Scientist: The starting design is an antibody Fv against a Bacteroidota mRNA interferase toxin of the RelE/StbE family.

Target: MGKYKLTFSSKFKKDFKKHQYNPKEVSALMDILGLLTDGGAQAIPDKFKAHKLLGNYKGLWECHVLPDLLLIWDQEDVPFKEIHLIRLGTHSQLFY

Starting design: VH: QVQLQQPGAELVKPGASVKLSCKASGYTFDFSMMHWVKQRPGRGLEWIGRIDNDDGETKYNEKFKSKATLTVDKPSSTAYMQLSSLTSEDSAVYYCARYLLLGFGLLDYWGQGTTVTVSS VL: QAVVTQESALTTSPGETVTLTCRSSTGAVTDDHFPNWVQEKPDHLFTGLIGGLSKRMPGVPARFSGSLIGNKAALTITGAQTEDEAIYFCALLYKEVWVFGGGTKLTVL

Here is the predicted structure of the unmutated complex.
Amino acid sequence: MGKYKLTFSSKFKKDFKKHQYNPKEVSALMDILGLLTDGGAQAIPDKFKAHKLLGNYKGLWECHVLPDLLLIWDQEDVPFKEIHLIRLGTHSQLFY
Amino acid sequence: QVQLQQPGAELVKPGASVKLSCKASGYTFDFSMMHWVKQRPGRGLEWIGRIDNDDGETKYNEKFKSKATLTVDKPSSTAYMQLSSLTSEDSAVYYCARYLLLGFGLLDYWGQGTTVTVSS
Amino acid sequence: QAVVTQESALTTSPGETVTLTCRSSTGAVTDDHFPNWVQEKPDHLFTGLIGGLSKRMPGVPARFSGSLIGNKAALTITGAQTEDEAIYFCALLYKEVWVFGGGTKLTVL
């Protein structure tokens, strides 16, 4: 079983509401979430620049959904495959 | 197994109010929005409004802003629409329809509708 | 307020391709309107088919597709079947407010 269960933080839900009526952003995000569901961070193609973060988000993952739209998530493989969506936004919104 | 359960009919008098229910099952209720739609014969569909099932935030079609009030009860996974000051123009079938967050803006599952009849 | 307009009725035959259209009174339909297509079958049975312009719901047959054609949203049924006889509504989003078209009655003979 390679699929991940996705969950959402309250802050991610608030972030997503700012983007929910942008069809380009929604489409790109849904493609990334499909890949994450199927295989986690390792399923993300290199062009989306998935990597682990340092600093305030240490241990969390990030990728570029679009050049200036970032997704931050937490990934657990044990005991169950779970992905917790944390933040969605521009670099300045998420990092100042 | 996604289901939106609505009562089939409500018979009400002019000037009264009615509260329509929509009980959701088979999915995570509070990661979704509930939309409400009015259908009259020959008049097509009219969007009434929607409510965020998590925090209760609402948006209404301006036409219905003084007519309809949307609420949710998260513990019972039930959305409500109250219609006030009923007239014959309010006789219609009223549907609830699910909108998943992260679901491409689609009203995918619909309730069977509640037929509201306003009679003198 | 925006008006969304659809053909009132179309007739097709099994195996034929038919296209239903959805026009906005405000100008060209774009993906910013999040075109939605909903099917109504007898006994008020409503099912979402297409959202976000072209995204087909799980379980919706592949013969249904959504697109933009000219200045309109379009629902195309490639190889229509008799069970596709229904009323089809489009909905367009205008700054968080949804507006439905009048619906197209599709007859398959």

How does it sit?

Colleague: The structures and binding effects are all a prediction model's plausible guesses, not measurements. Numbering runs sequentially along each chain; H: and L: mark the antibody's heavy and light chains, and target residues have no prefix.

In CDR-H2, the acidic H:D52, H:D54, H:D55 and H:E57 form salt bridges with the target's K13 or K17. In CDR-H3, H:L101, H:L102 and H:F104 cover a hydrophobic patch including F8, F16, V26 and M30. The light chain rests against Y21, N22 and P23.

Scientist: What do H:L102I and L:F34S do?

Colleague: Predicted binding is weaker. H:L102 originally meets F8, F16, M30 and L33, while L:F34 in CDR-L1 covers Y21 through P23. The mutant cannot be placed reliably, so I can only infer that altered branching or the missing ring spoils the fit.

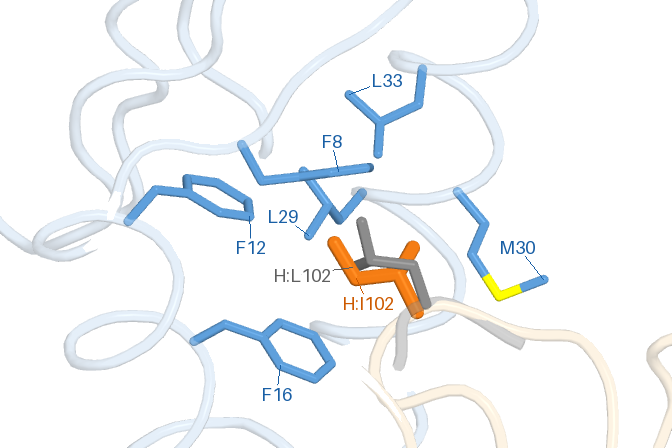
H:L102I near the target's F8, F16, M30 and L33, with the old side chain gray, the new one orange and target residues blue. Dashes in these pictures mark polar contacts in a single prediction; the discussion ignores those that don't recur across predictions.

Scientist: And H:D52S with L:F34Y?

Colleague: This mutant is predicted to bind worse. Serine gives up the salt bridges to K13 and K17, and tyrosine keeps only the P23 contact. Nearby aspartates form new bridges to those lysines, apparently without making up the difference.

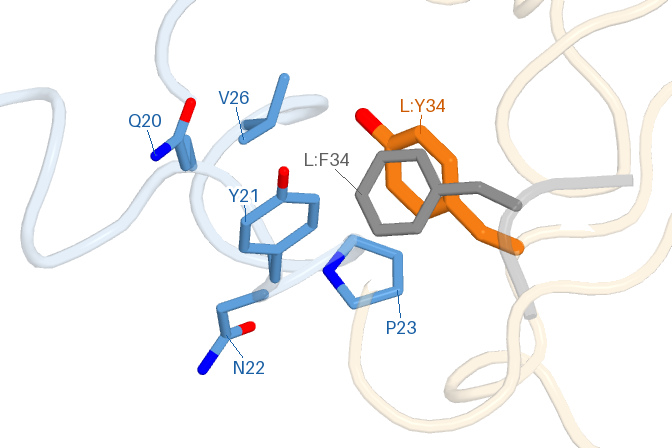
L:F34Y beside the target's Y21, N22 and P23.

Scientist: What about H:M33Y and H:G103T?

Colleague: The predicted effect is positive, making this the running best. In CDR-H1, methionine only grazes Q20, whereas tyrosine lies against it and forms a hydrogen bond, a natural pairing with an amide. H:T103 has no lasting target contact but might restrain its loop. H:L102 also gains F12, and L:L53 reaches P23 and S27. Either mutation could contribute.

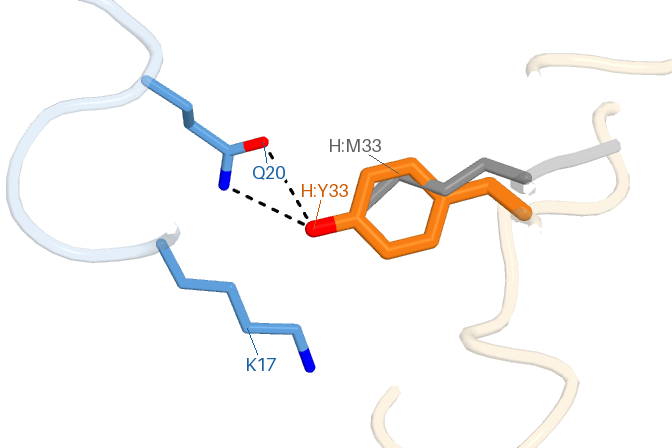
H:M33Y beside the target's K17 and Q20.

Scientist: How do H:Y33K and L:E96Y fare?

Colleague: Predicted binding is far weaker, with no trustworthy placement. Lysine removes the ring that meets Q20 and could be repelled by K17. A bulky tyrosine might also disturb the place where L:E96, in CDR-L3, touches Y21.

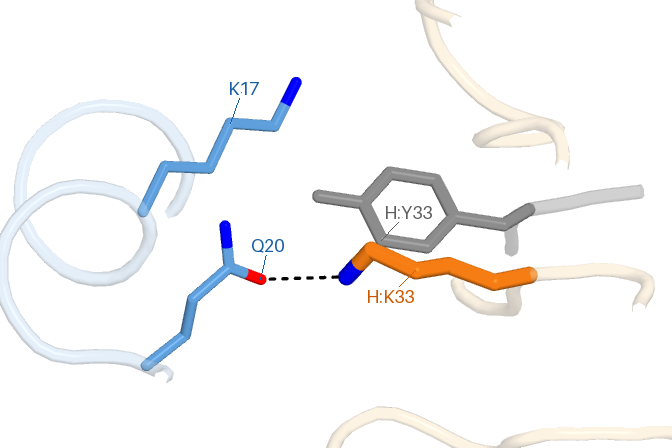
H:Y33K with the target's K17 and Q20.

Scientist: What happens with H:E57W and H:L102W?

Colleague: The pair is predicted to be damaging. H:W57 loses the salt bridge to K17. Where H:L102 reaches F8, F12, F16 and M30, tryptophan meets only F8, suggesting that it is too large to settle in.

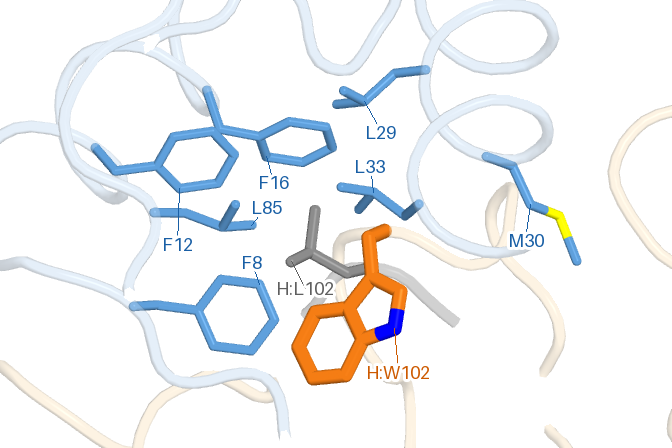
H:L102W among the target's F8, F12, F16 and M30.

Scientist: And H:F31D with H:Y99Q?

Colleague: This is expected to be a stronger binder, and becomes the running best. H:D31 in CDR-H1 retains the F8 contact and adds a salt bridge to K13, while H:Q99 in CDR-H3, like the tyrosine, makes no stable contact. Other charges rearrange: L:D31 pairs with K24, H:D52 releases K13 and H:E57 releases K17. The new acid plausibly helps, though its effect is not isolated.

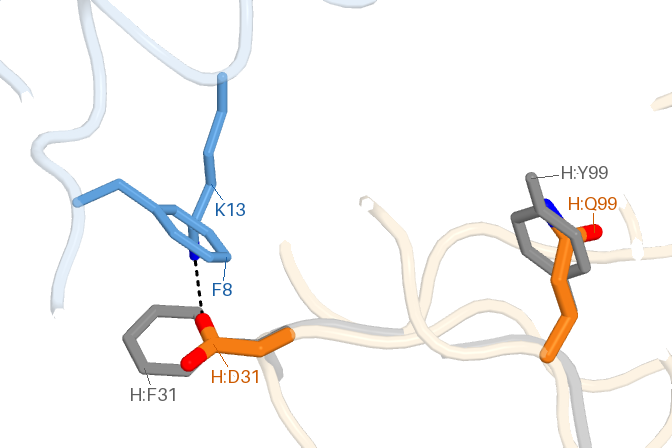
H:F31D and H:Y99Q with the target's F8 and K13.

Scientist: What do H:Y33Q and H:L101N give?

Colleague: The mutant is predicted to bind much worse, and its position is uncertain. Tyrosine's hydrogen bond to Q20 is at stake, and polar asparagine is probably a poor substitute for a leucine lying against F8, K13 and F16.

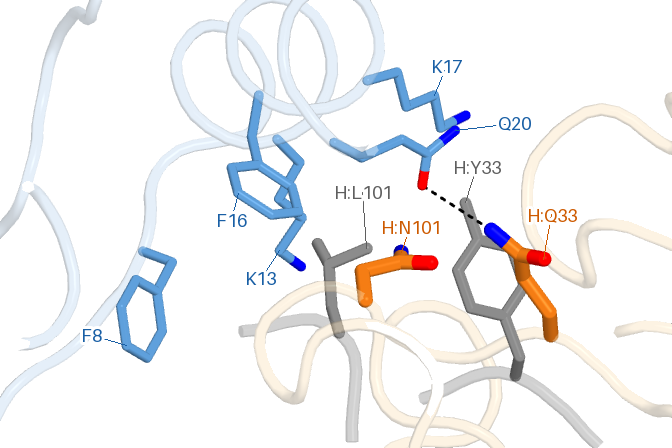
H:L101N and H:Y33Q near the target's F8, K13, F16 and Q20.

Scientist: How about H:D31H and L:F34L?

Colleague: The predicted effect is negative. Histidine keeps F8 but loses the K13 salt bridge, and leucine keeps Y21 and P23 but loses N22. H:D52 and H:E57 recover their earlier bridges, which seemingly cannot offset the missing charge or ring.

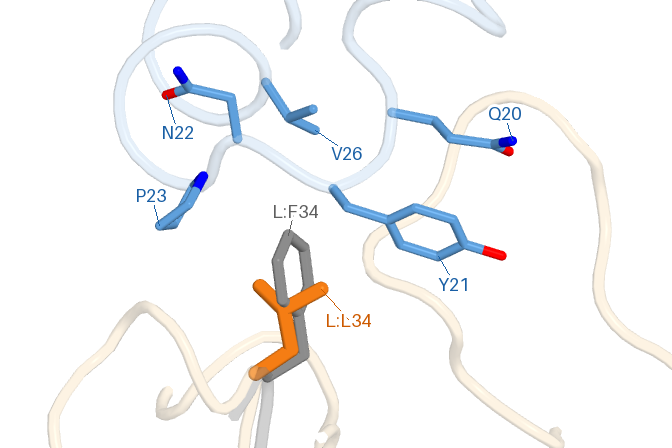
L:F34L next to the target's Y21, N22 and P23.

Scientist: And H:Y33S with L:E96I?

Colleague: This is expected to be a far weaker binder. Serine loses the Q20 hydrogen bond, presumably because its hydroxyl cannot reach. Isoleucine still touches Y21, so suspicion falls on serine, although the bridge from L:D31 to K24 also disappears.

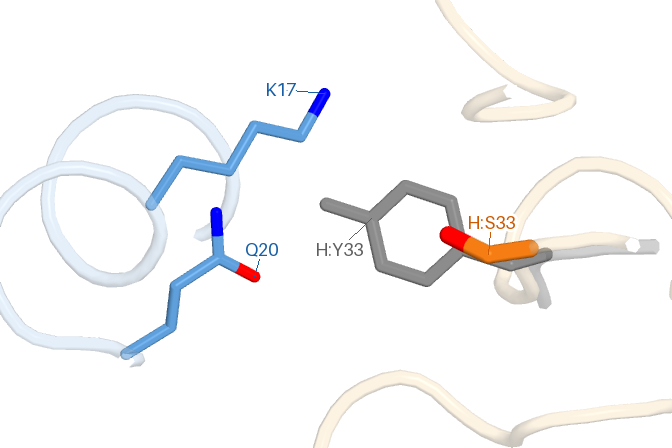
H:Y33S near the target's K17 and Q20.

Scientist: What comes of H:F104Y and H:G105P?

Colleague: Predicted binding is stronger, and both join the running best. Tyrosine preserves the packing against V26, S27 and M30. Proline touches Y21, where glycine offers no consistent contact, and may stiffen CDR-H3. There are losses too: H:L101 leaves F16, H:L102 leaves M30 and L:D31 leaves K24, so contacts explain the gain only partly.

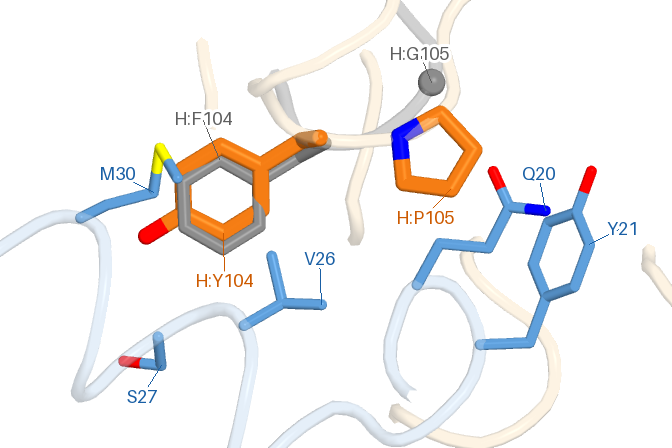
H:F104Y and H:G105P with the target's Y21, V26, S27 and M30.

Scientist: What about H:Y33N and L:L93V?

Colleague: Together they are predicted to be damaging. Valine in CDR-L3 maintains leucine's contact with Y21, but asparagine loses hold of Q20, again suggesting that reach matters. H:D30 and H:L101 also lose their interactions with K13.

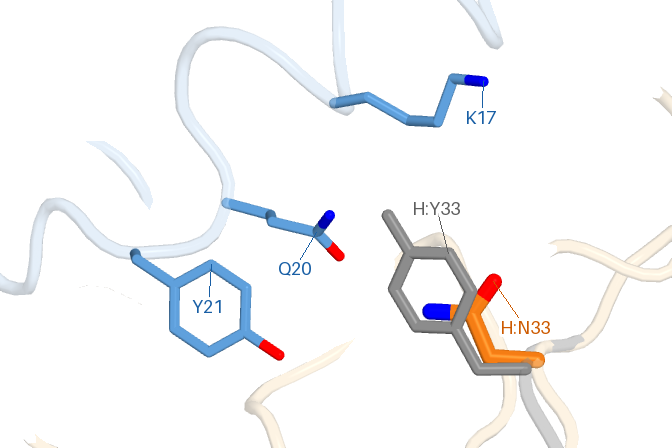
H:Y33N beside the target's K17, Q20 and Y21.

Scientist: And H:L100A with L:D31E?

Colleague: Predicted binding is about the same, so neither is kept. Neither side chain at H:100 engages the target steadily, and the longer acid in CDR-L1 still meets P23. H:L101 picks up F16 and K17 without evident benefit.

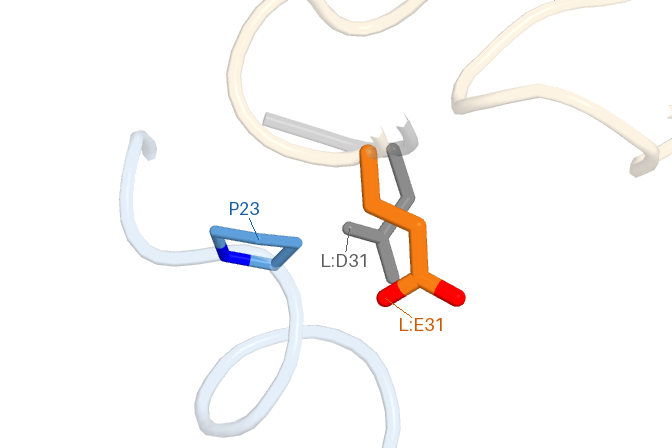
L:D31E beside the target's P23.

Scientist: What if L:D31E comes with L:V97Q?

Colleague: That is predicted to be tolerated, with no real change, and the running best stays. The P23 contact persists and H:L101 gains F16. Position L:97 in CDR-L3 stays off the target either way, which may explain its indifference.

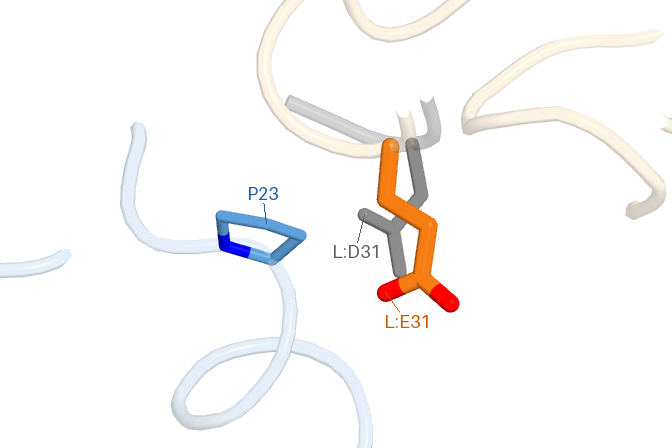
L:D31E and the target's P23.

Scientist: How do H:L101F and H:L102T fare?

Colleague: The mutant is predicted to bind worse. Phenylalanine keeps K13 and adds K17, but threonine holds F8 and F12 while losing F16. A shorter, more polar side chain probably covers this aromatic patch less well.

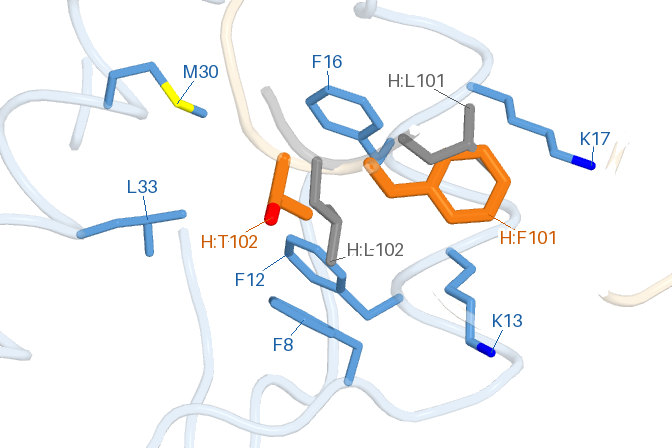
H:L102T and H:L101F among the target's F8, F12, K13, F16 and K17.

Scientist: And H:D31M with L:F34W?

Colleague: The predicted effect is neutral, and neither is carried forward. Methionine keeps F8 but forfeits the K13 salt bridge. Tryptophan retains Y21 and P23, reaches V26 and hydrogen-bonds to the Y21 backbone, while H:D52 and H:E57 regain bridges to K13 and K17. Gains and losses may cancel.

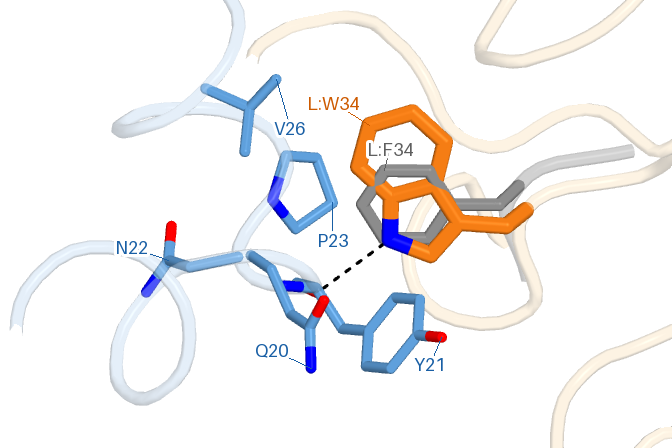
L:F34W near the target's Y21, P23 and V26.

Scientist: What do H:D30E and H:D52F do?

Colleague: Predicted binding is essentially unchanged, so the running best stands. H:E30 loses a backbone hydrogen bond with K13. H:F52 trades the K17 salt bridge for packing against K13 and K17, whose long carbon chains can support a ring. H:E57 pairs with K17 instead, and H:L101 and H:L102 regain F16 and M30, perhaps compensating.

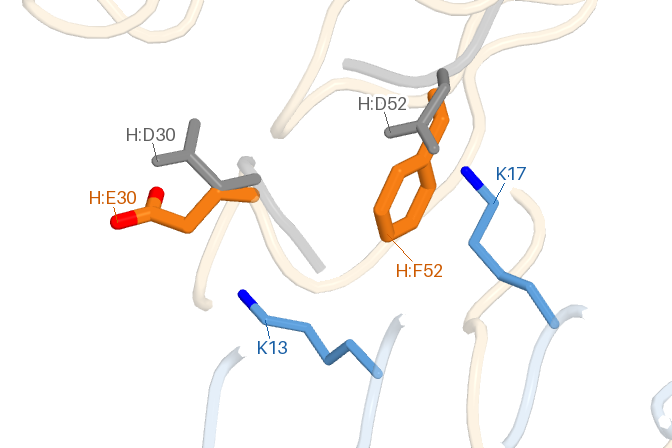
H:D52F and H:D30E beside the target's K13 and K17.

Scientist: Which design is best overall?

Colleague: The one carrying H:F31D, H:M33Y, H:Y99Q, H:G103T, H:F104Y and H:G105P. It is predicted to bind far better than the start, with a confidently modelled interface in which H:Q99 now hydrogen-bonds to Y21.

Final design: VH: QVQLQQPGAELVKPGASVKLSCKASGYTFDDSYMHWVKQRPGRGLEWIGRIDNDDGETKYNEKFKSKATLTVDKPSSTAYMQLSSLTSEDSAVYYCARQLLLTYPLLDYWGQGTTVTVSS VL: QAVVTQESALTTSPGETVTLTCRSSTGAVTDDHFPNWVQEKPDHLFTGLIGGLSKRMPGVPARFSGSLIGNKAALTITGAQTEDEAIYFCALLYKEVWVFGGGTKLTVL

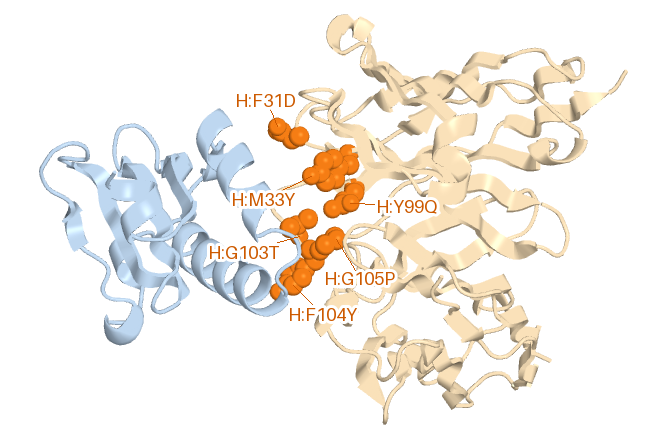
The whole final complex, with the target pale blue, the binder pale orange and side chains that differ from the start as orange spheres.

Scientist: So what does this target want from a binder?

Colleague: The predictions favor acids facing K13 and K17, here H:D31, H:D52 and H:D54, though neighbors can sometimes stand in. They favor tyrosine at H:33 to reach Q20, leucine at H:101 against K13, and leucine at H:102 against F8, F12 and F16. An aromatic ring at H:104 covers V26, S27 and M30. Around Y21, they favor H:Q99, H:P105 and phenylalanine, or possibly tryptophan, at L:34.

Because the mutations come in pairs, individual preferences remain inferences. Still, the predictions argue against lysine or smaller polar residues at H:33, asparagine at H:101, oversized or beta-branched residues at H:102, and serine, leucine or tyrosine at L:34.